Editing a minibinder against a Lysobacter YD repeat-containing protein

The target is a YD repeat-containing protein from Lysobacter, possibly just one domain of it. Its binding site combines a largely hydrophobic helical stretch near the N terminus with strands, loops and another helical segment that carry many charged side chains.

Target sequence: MHRIANFALSFTLVLAAAPSLAANAPAAAARSAVETVGVYSNVRVSGGEDPHAEGYDVELYRENGVVFGLFYSSQGMVGDTPRGRLQEVRYDAATGRLSFRAKLTIGQEFSKDSGPDGRPSRDLFEFDGTLGAKTLSGALLHRSGYAPGEAGERQMVTLKRDAQRSRDAGELAPASRAQWLAEPVPNGPQW

The binder has 65 residues arranged in two helices and starts as: EEEEEEEEKEELKELIIELMNMYRYAQKLLEKNNRSPDPDPEIAKKLKELIEFLKMKIKEAFKQL

Backbone model:
């Protein structure tokens, strides 16, 4: 099959530009108190009748023992991936226990309360697990913000630290948590 | 024959993941340039073109699955 080779050739041309653009970025990271913990992911691509990407990413930073970052939900083909800031973060450095919540808007929902055009979803994710050097694993609960009393869907997840994406995150890391909180979150929650 | 087709599809899935990683990285570069005290419009233009190119290639790759 030669289709993969054609994608590889196109990919090579695109890659040649990216490193030089990163080198022109401001050098704020050289003086940053922020440590990049890493990017952890279980995103997979499936084929068959409905090819799609599916999974989660967690991008983690630390400043003075305070953990912060972003949660991403990949569902479907590429586009602007929904994401949200980690909230109510609790981290125990001695055990690696990590818990957080994240609000996202992944898509539309349709119900008797939404009307015929639907309404933006209110996706509430809650994670409780263990942050290690190579993995982030634990329970992930997905609930609707429209129905906070309902149990939602619980799954056990294991996200692997991605070395290249962690280096990329480090190159673009915020100078401080304060700066990071002040920045807009593209494709963030609509709730 | 079936083993070769499955290997090619697995390679394509890996390519899609790499393209998606590049797409995310390009978006972050664009955001960082736009937040800079002196944003460079030529860099922004090139990054927007790269982002659109990556979107197209990812969609094409999914259609091959």
């Amino acid at each position: 099959m030669h289709r993969i080779a054609n994608f590889a050739l196109s990919f090579t041309l695109v890659l040649a530009a990216a490193p030089s653009l990163a080198a022109n970025a401001p050098a704020a990271a050289a003086r940053s108190a922020v440590e990049t913990v890493g990017v952890y992911s279980n995103v997979r691509v499936s084929g068959g009748e409905d090819p799609h990407a599916e999974g989660y990413d967690v991008e983690l930073y630390r400043e003075n023992g305070v953990v912060f970052g972003l949660f991403y939900s990949s569902q479907g083909m590429v586009g602007d991936t929904p994401r949200g800031r980690l909230q109510e973060v609790r981290y125990d450095a001695a055990t690696g226990r990590l818990s957080f919540r994240a609000k996202l808007t992944i898509g539309q929902e349709f119900s008797k309360d939404s009307g015929p055009d639907g309404r933006p979803s209110r996706d509430l994710f809650e994670f409780d697990g263990t942050l290690g050097a190579k993995t982030l694993s634990g329970a992930l609960l997905h609930r609707s913000g429209y129905a906070p009393g309902e149990a939602g869907e619980r799954q056990m997840v294991t996200l692997k630290r991605d070395a290249q994406r962690s280096r990329d995150a480090g190159e673009l890391a915020p100078a401080s948590r304060a700066q990071w909180l002040a920045e807009p979150v593209p494709n963030g929650p609509q709730w | 024959e079936e083993e070769e087709e499955e290997e090619e599809k697995e390679e394509l899935k890996e390519l899609i993941i790499e393209l998606m990683n590049m797409y995310r990285y390009a978006q972050k570069l664009l955001e960082k340039n736009n937040r800079s005290p002196d944003p460079d419009p030529e860099i922004a233009k090139k990054l927007k073109e790269l982002i659109e190119f990556l979107k197209m290639k990812i969609k094409e790759a999914f259609k091959q699955l």

The structures and binding outcomes described here all come from computational prediction, with nothing measured. Each trial edits the parent sequence, meaning the best design so far, and is compared with it.

Trial 1 makes Y23N and A61W, and predicted binding is unchanged. In the binder's first helix, Tyr23 rests on target Gly79 and hydrogen-bonds to target Asp80, whereas asparagine bonds to the Gly79 backbone. In the second helix, Ala61 touches target Phe7, while tryptophan lies against target Arg3. Both positions exchange one contact for another, and neither edit is kept.

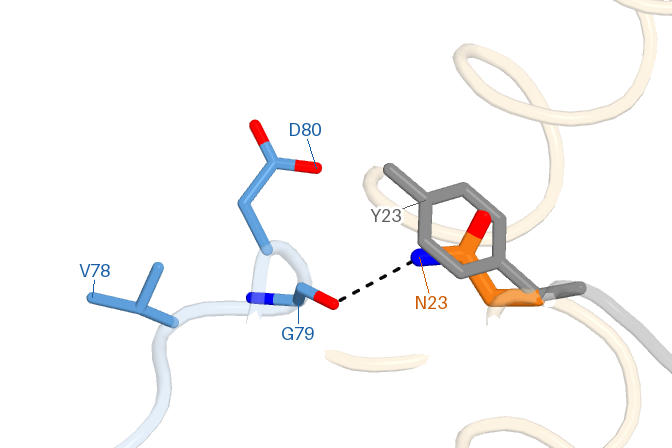
Y23N beside target Gly79 and Asp80, with the old side chain gray, the new one orange and target residues blue. Only one of the repeated predictions is pictured each time, with dashes for its possible hydrogen bonds; only those that persist from model to model count as bonds in the text.

Trial 2, E60L, also leaves predicted binding unchanged. Binder Glu60 and its replacement both lie against target Phe7. Leucine is a natural partner for an aromatic ring, but the methylene groups of glutamate may already supply the useful contact.

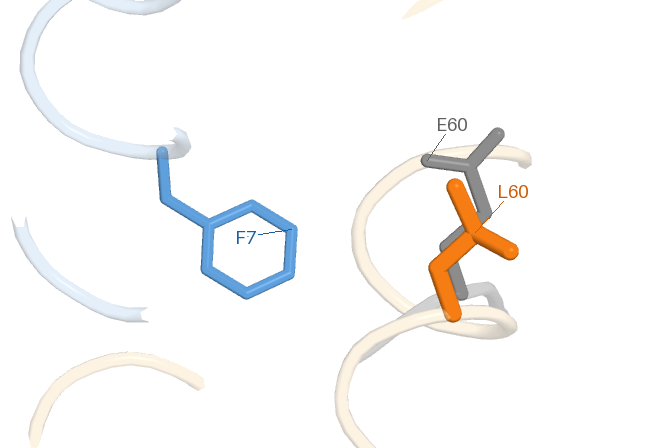
E60L next to target Phe7.

With Q27N in trial 3, the design is predicted to bind about as well as before. Binder Gln27 hydrogen-bonds to target Asp80, while asparagine, one carbon shorter, finds no lasting partner. That bond appears dispensable.

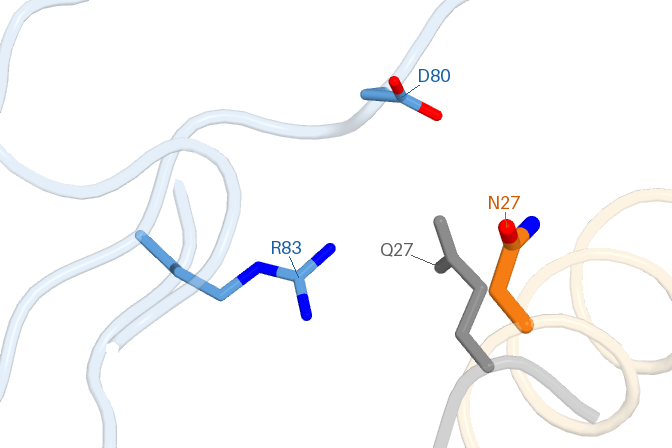
Q27N with target Asp80 and Arg83.

Trial 4 introduces L15K, and predicted binding holds level. Binder Leu15 sits against target Phe7 and Phe11, whereas lysine only grazes target Arg3. Elsewhere, binder Lys28 gains a hydrogen bond to target Tyr72 and binder Tyr23 loses its bond to target Asp80, so gains and losses may offset each other.

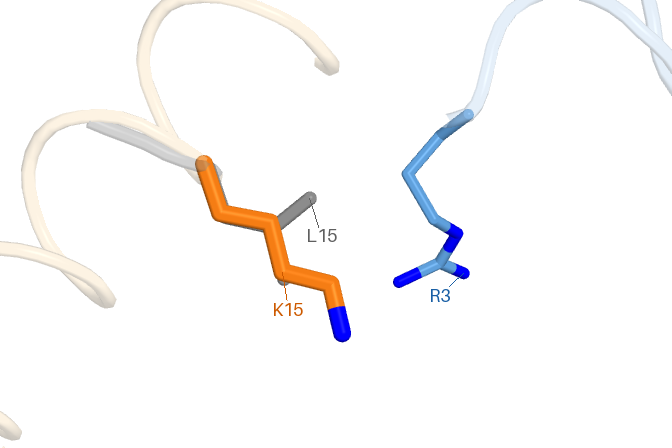
L15K near target Arg3, with the old binder superimposed on the new pose.

Trial 5 pairs L15E with Y25F, leaving predicted binding unchanged. Binder Glu15 touches target Arg3 and Phe7. At binder position 25, removing the hydroxyl removes a hydrogen bond to target Glu171, but the ring stays against target Asp168 and Leu172. The ring may be the more useful part of this tyrosine.

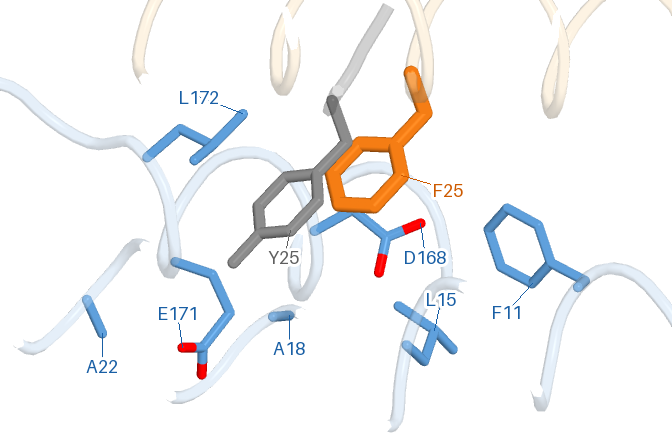
Y25F among target Ala18, Asp168, Glu171 and Leu172.

In trial 6, L50Y makes no appreciable difference to predicted binding. Leu50, in the binder's second helix, touches target Val14. The larger tyrosine meets target Ala18 instead, one helical turn along, apparently an even exchange of nonpolar contacts.

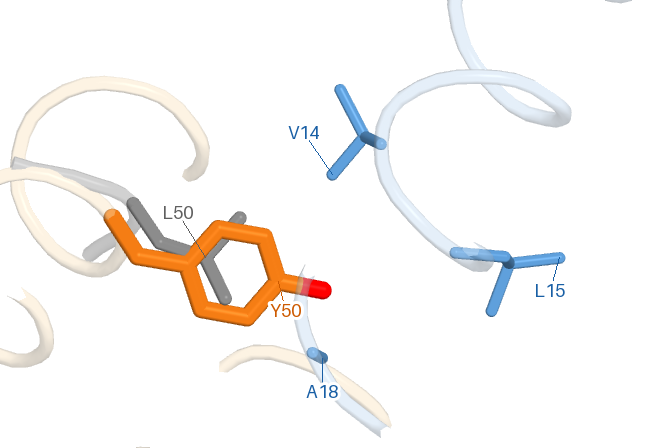
L50Y alongside target Val14, Leu15 and Ala18.

K13R and L15I come together in trial 7, and predicted binding stays the same. Binder position 13 keeps target Val45 but loses Ser46, and binder position 15 keeps target Phe7 but loses Phe11. Both edits preserve the character of the side chain, and the lost contacts seem to matter little.

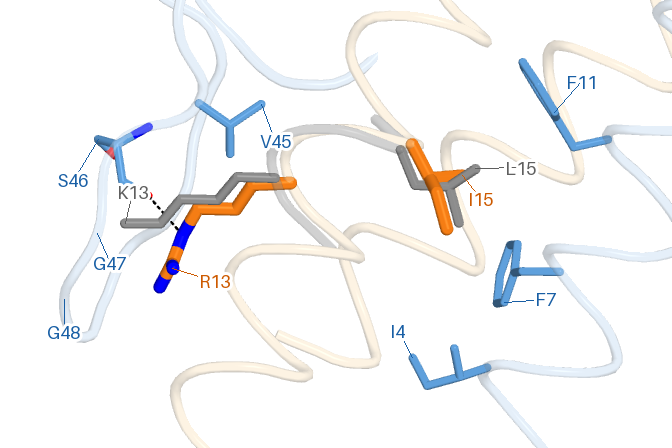
K13R and L15I with target Phe7, Phe11, Val45 and Ser46.

Trial 8 applies E18D and L19K, with predicted binding unchanged. Binder Glu18 and Leu19 both touch target Phe11. After the edits the binder shifts, its Asp18 forms a salt bridge with target Arg3, and its Lys19 merely brushes target Asn6. The charge pair may compensate for lost packing. The starting design is still the parent sequence.

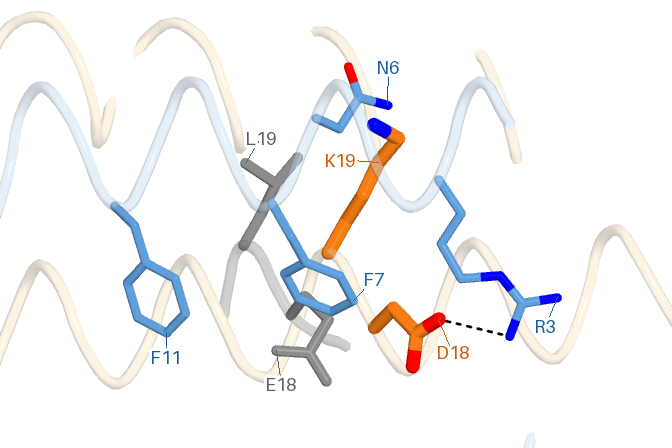
E18D and L19K with target Arg3, Asn6, Phe7 and Phe11.

Trial 9 makes K28R, and predicted binding is improved. Lys28, in the binder's first helix, forms a salt bridge with target Glu59 and touches target Leu172. Arginine keeps both and adds a hydrogen bond to target Tyr72, despite coming near the positive charge of target Arg83. Its broad guanidinium group can serve several polar partners at once, which plausibly explains the gain. Nearby, binder Lys32 gains a bond to the backbone of target Glu171, while binder Tyr25 loses its bond to that residue. K28R enters the parent sequence.

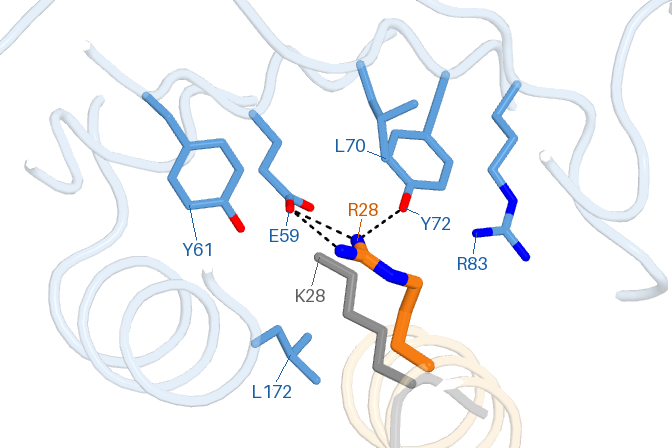
K28R among target Glu59, Tyr72, Arg83 and Leu172.

Trial 10 combines R24Q and F62Y, and the design is predicted to bind better. Binder Arg24 forms a salt bridge with target Asp57 but sits close to the like charge of target Arg165. Neutral glutamine gives up the bridge, stays against target Tyr72 and hydrogen-bonds to Arg165, probably turning a repulsion into an attraction. Binder Tyr62 retains the ring's contacts with target Pro51, His52 and Met77, loses Val45, and adds a hydrogen bond to the backbone of target Ala53. This trial cannot divide the credit, and both edits are carried forward.

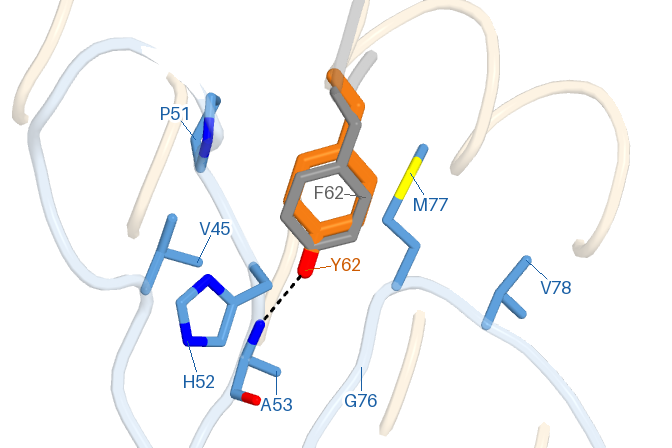
F62Y surrounded by target Val45, Pro51, His52, Ala53 and Met77.

With E4Q and E31Y in trial 11, predicted binding is reduced. Binder Glu4 touches target Met1, a contact glutamine does not maintain. Binder Tyr31 still meets target Pro186 but cannot replace the salt bridge from Glu31 to target Arg83. Binder Arg28 also loses its bond to target Tyr72. Disruption of this polar cluster is a likely cause, although E4Q may contribute. Both edits are discarded.

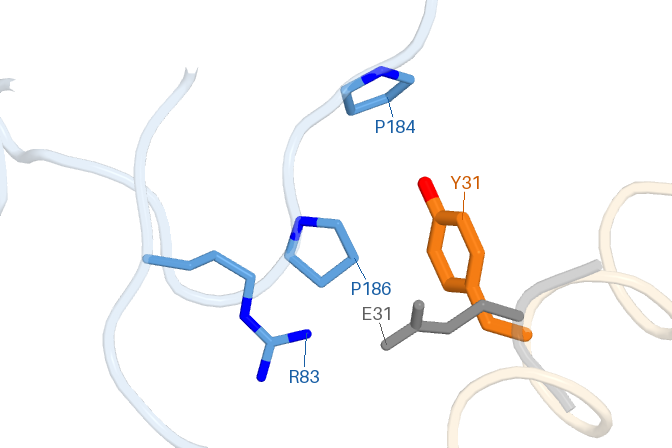
E31Y near target Arg83, Pro184 and Pro186.

Trial 12 makes E11M and Y62F, and predicted binding is unchanged. Binder position 11 has little or no target contact with either side chain. Binder Phe62 loses the bond to target Ala53 and the contact with Met77, while regaining Val45. This suggests that R24Q mattered more in trial 10, though the accompanying E11M prevents a clean separation. The parent sequence keeps Glu11 and Tyr62.

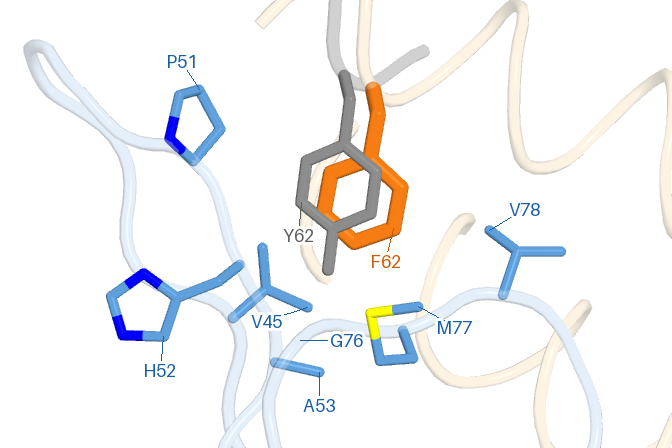
Y62F with target Val45, Pro51, His52, Ala53 and Met77.

Trial 13 brings N21W and K32Y, and the design is predicted to bind far worse. Binder Asn21 hydrogen-bonds to target Arg165, whereas tryptophan simply lies against target Arg165 and Asp168. Binder Tyr32 loses the lysine's bond to the target Glu171 backbone and makes only glancing contacts. The binder shifts, its Gln24 and Arg28 losing their bonds to target Arg165 and Tyr72, respectively. Added bulk may unseat the first helix, but neither edit can be blamed alone, and neither is kept.

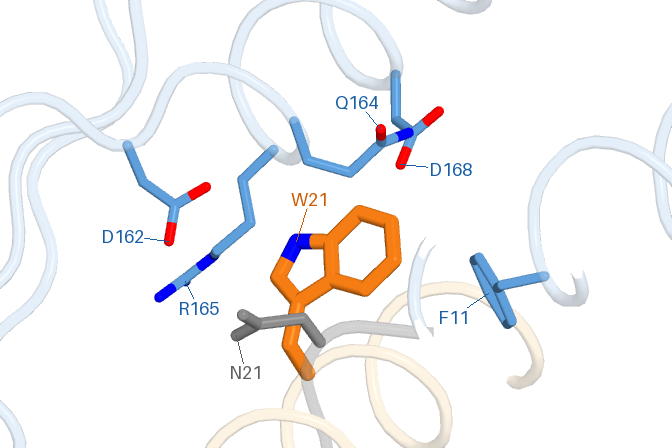
N21W beside target Phe11, Arg165 and Asp168.

After Y25R and E31L in trial 14, predicted binding is much weaker. Binder Arg25 gains salt bridges with target Asp168 and Glu171 but gives up the ring's contact with target Leu172. Binder Leu31 keeps target Pro186 and loses the bridge to target Arg83, and the bond from binder Arg28 to target Tyr72 disappears again. Either edit or both could be responsible. The new charge pairs apparently cannot make up for what is lost, and the parent sequence stands.

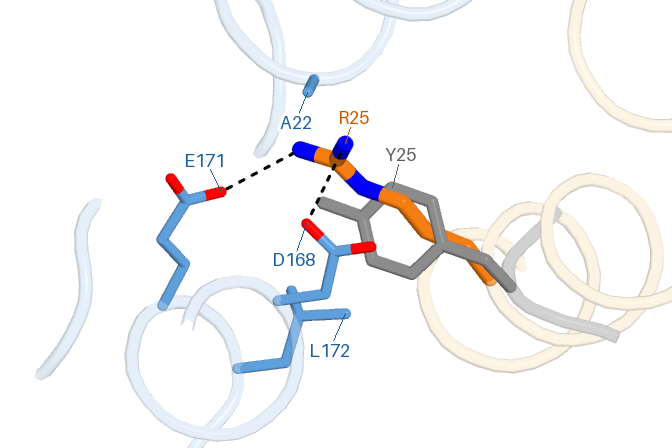
Y25R among target Ala22, Asp168, Glu171 and Leu172.

Trial 15, Y23E, leaves predicted binding unchanged. Like the tyrosine, binder Glu23 rests on target Gly79. It hydrogen-bonds to the backbone of target Asp80 while approaching that residue's negative charge. A new salt bridge from binder Lys55 to Asp80 may offset the repulsion. The edit is not adopted.

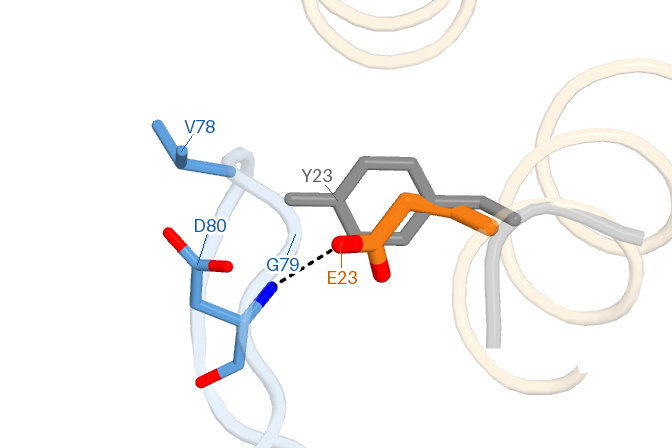
Y23E beside target Val78, Gly79 and Asp80.

The best design overall carries R24Q, K28R and F62Y and is predicted to bind far better than the start, with a confidently modelled interface.

Its sequence is: EEEEEEEEKEELKELIIELMNMYQYAQRLLEKNNRSPDPDPEIAKKLKELIEFLKMKIKEAYKQL

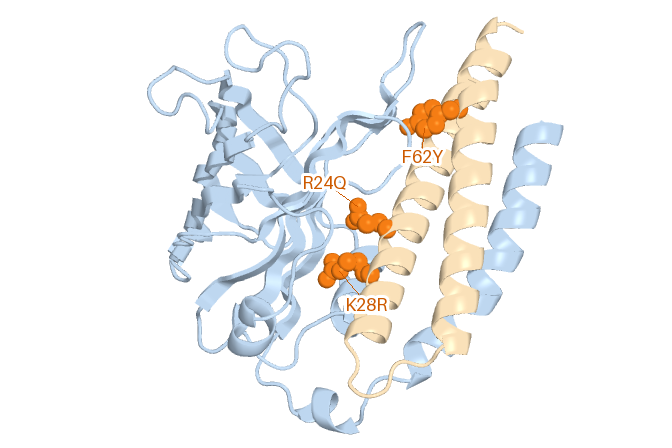
The whole final complex, with the target pale blue, the binder pale orange and the side chains changed by R24Q, K28R and F62Y as orange spheres.

Against this target, the predictions favor a broad nonpolar contact surface joined to a well-matched polar cluster. Binder Leu19, Met22, Leu50, Phe53 and Leu54 cover the target helix around Phe11 and Val14, and binder Ile16 and Ile17 meet target Val45, though most of these positions were never varied. At binder position 62, either phenylalanine or tyrosine suits target Pro51 and His52. Binder positions 15, 23, 27 and 60 tolerate the replacements tried.

In the polar cluster, the predictions favor arginine at binder position 28, reaching target Glu59 and Tyr72. With less certainty, because the edits came in pairs, they favor neutral amides at binder positions 21 and 24 beside target Arg165, an aromatic ring at 25 against target Leu172, glutamate at 31 opposite target Arg83, and lysine at 32. They argue against placing bulky aromatics at 21 and 32 together, and against removing the charge at 31. Every trial with weaker predicted binding loses the bond between binder Arg28 and target Tyr72 without editing Arg28 itself, so the predictions favor changes that leave this arrangement intact.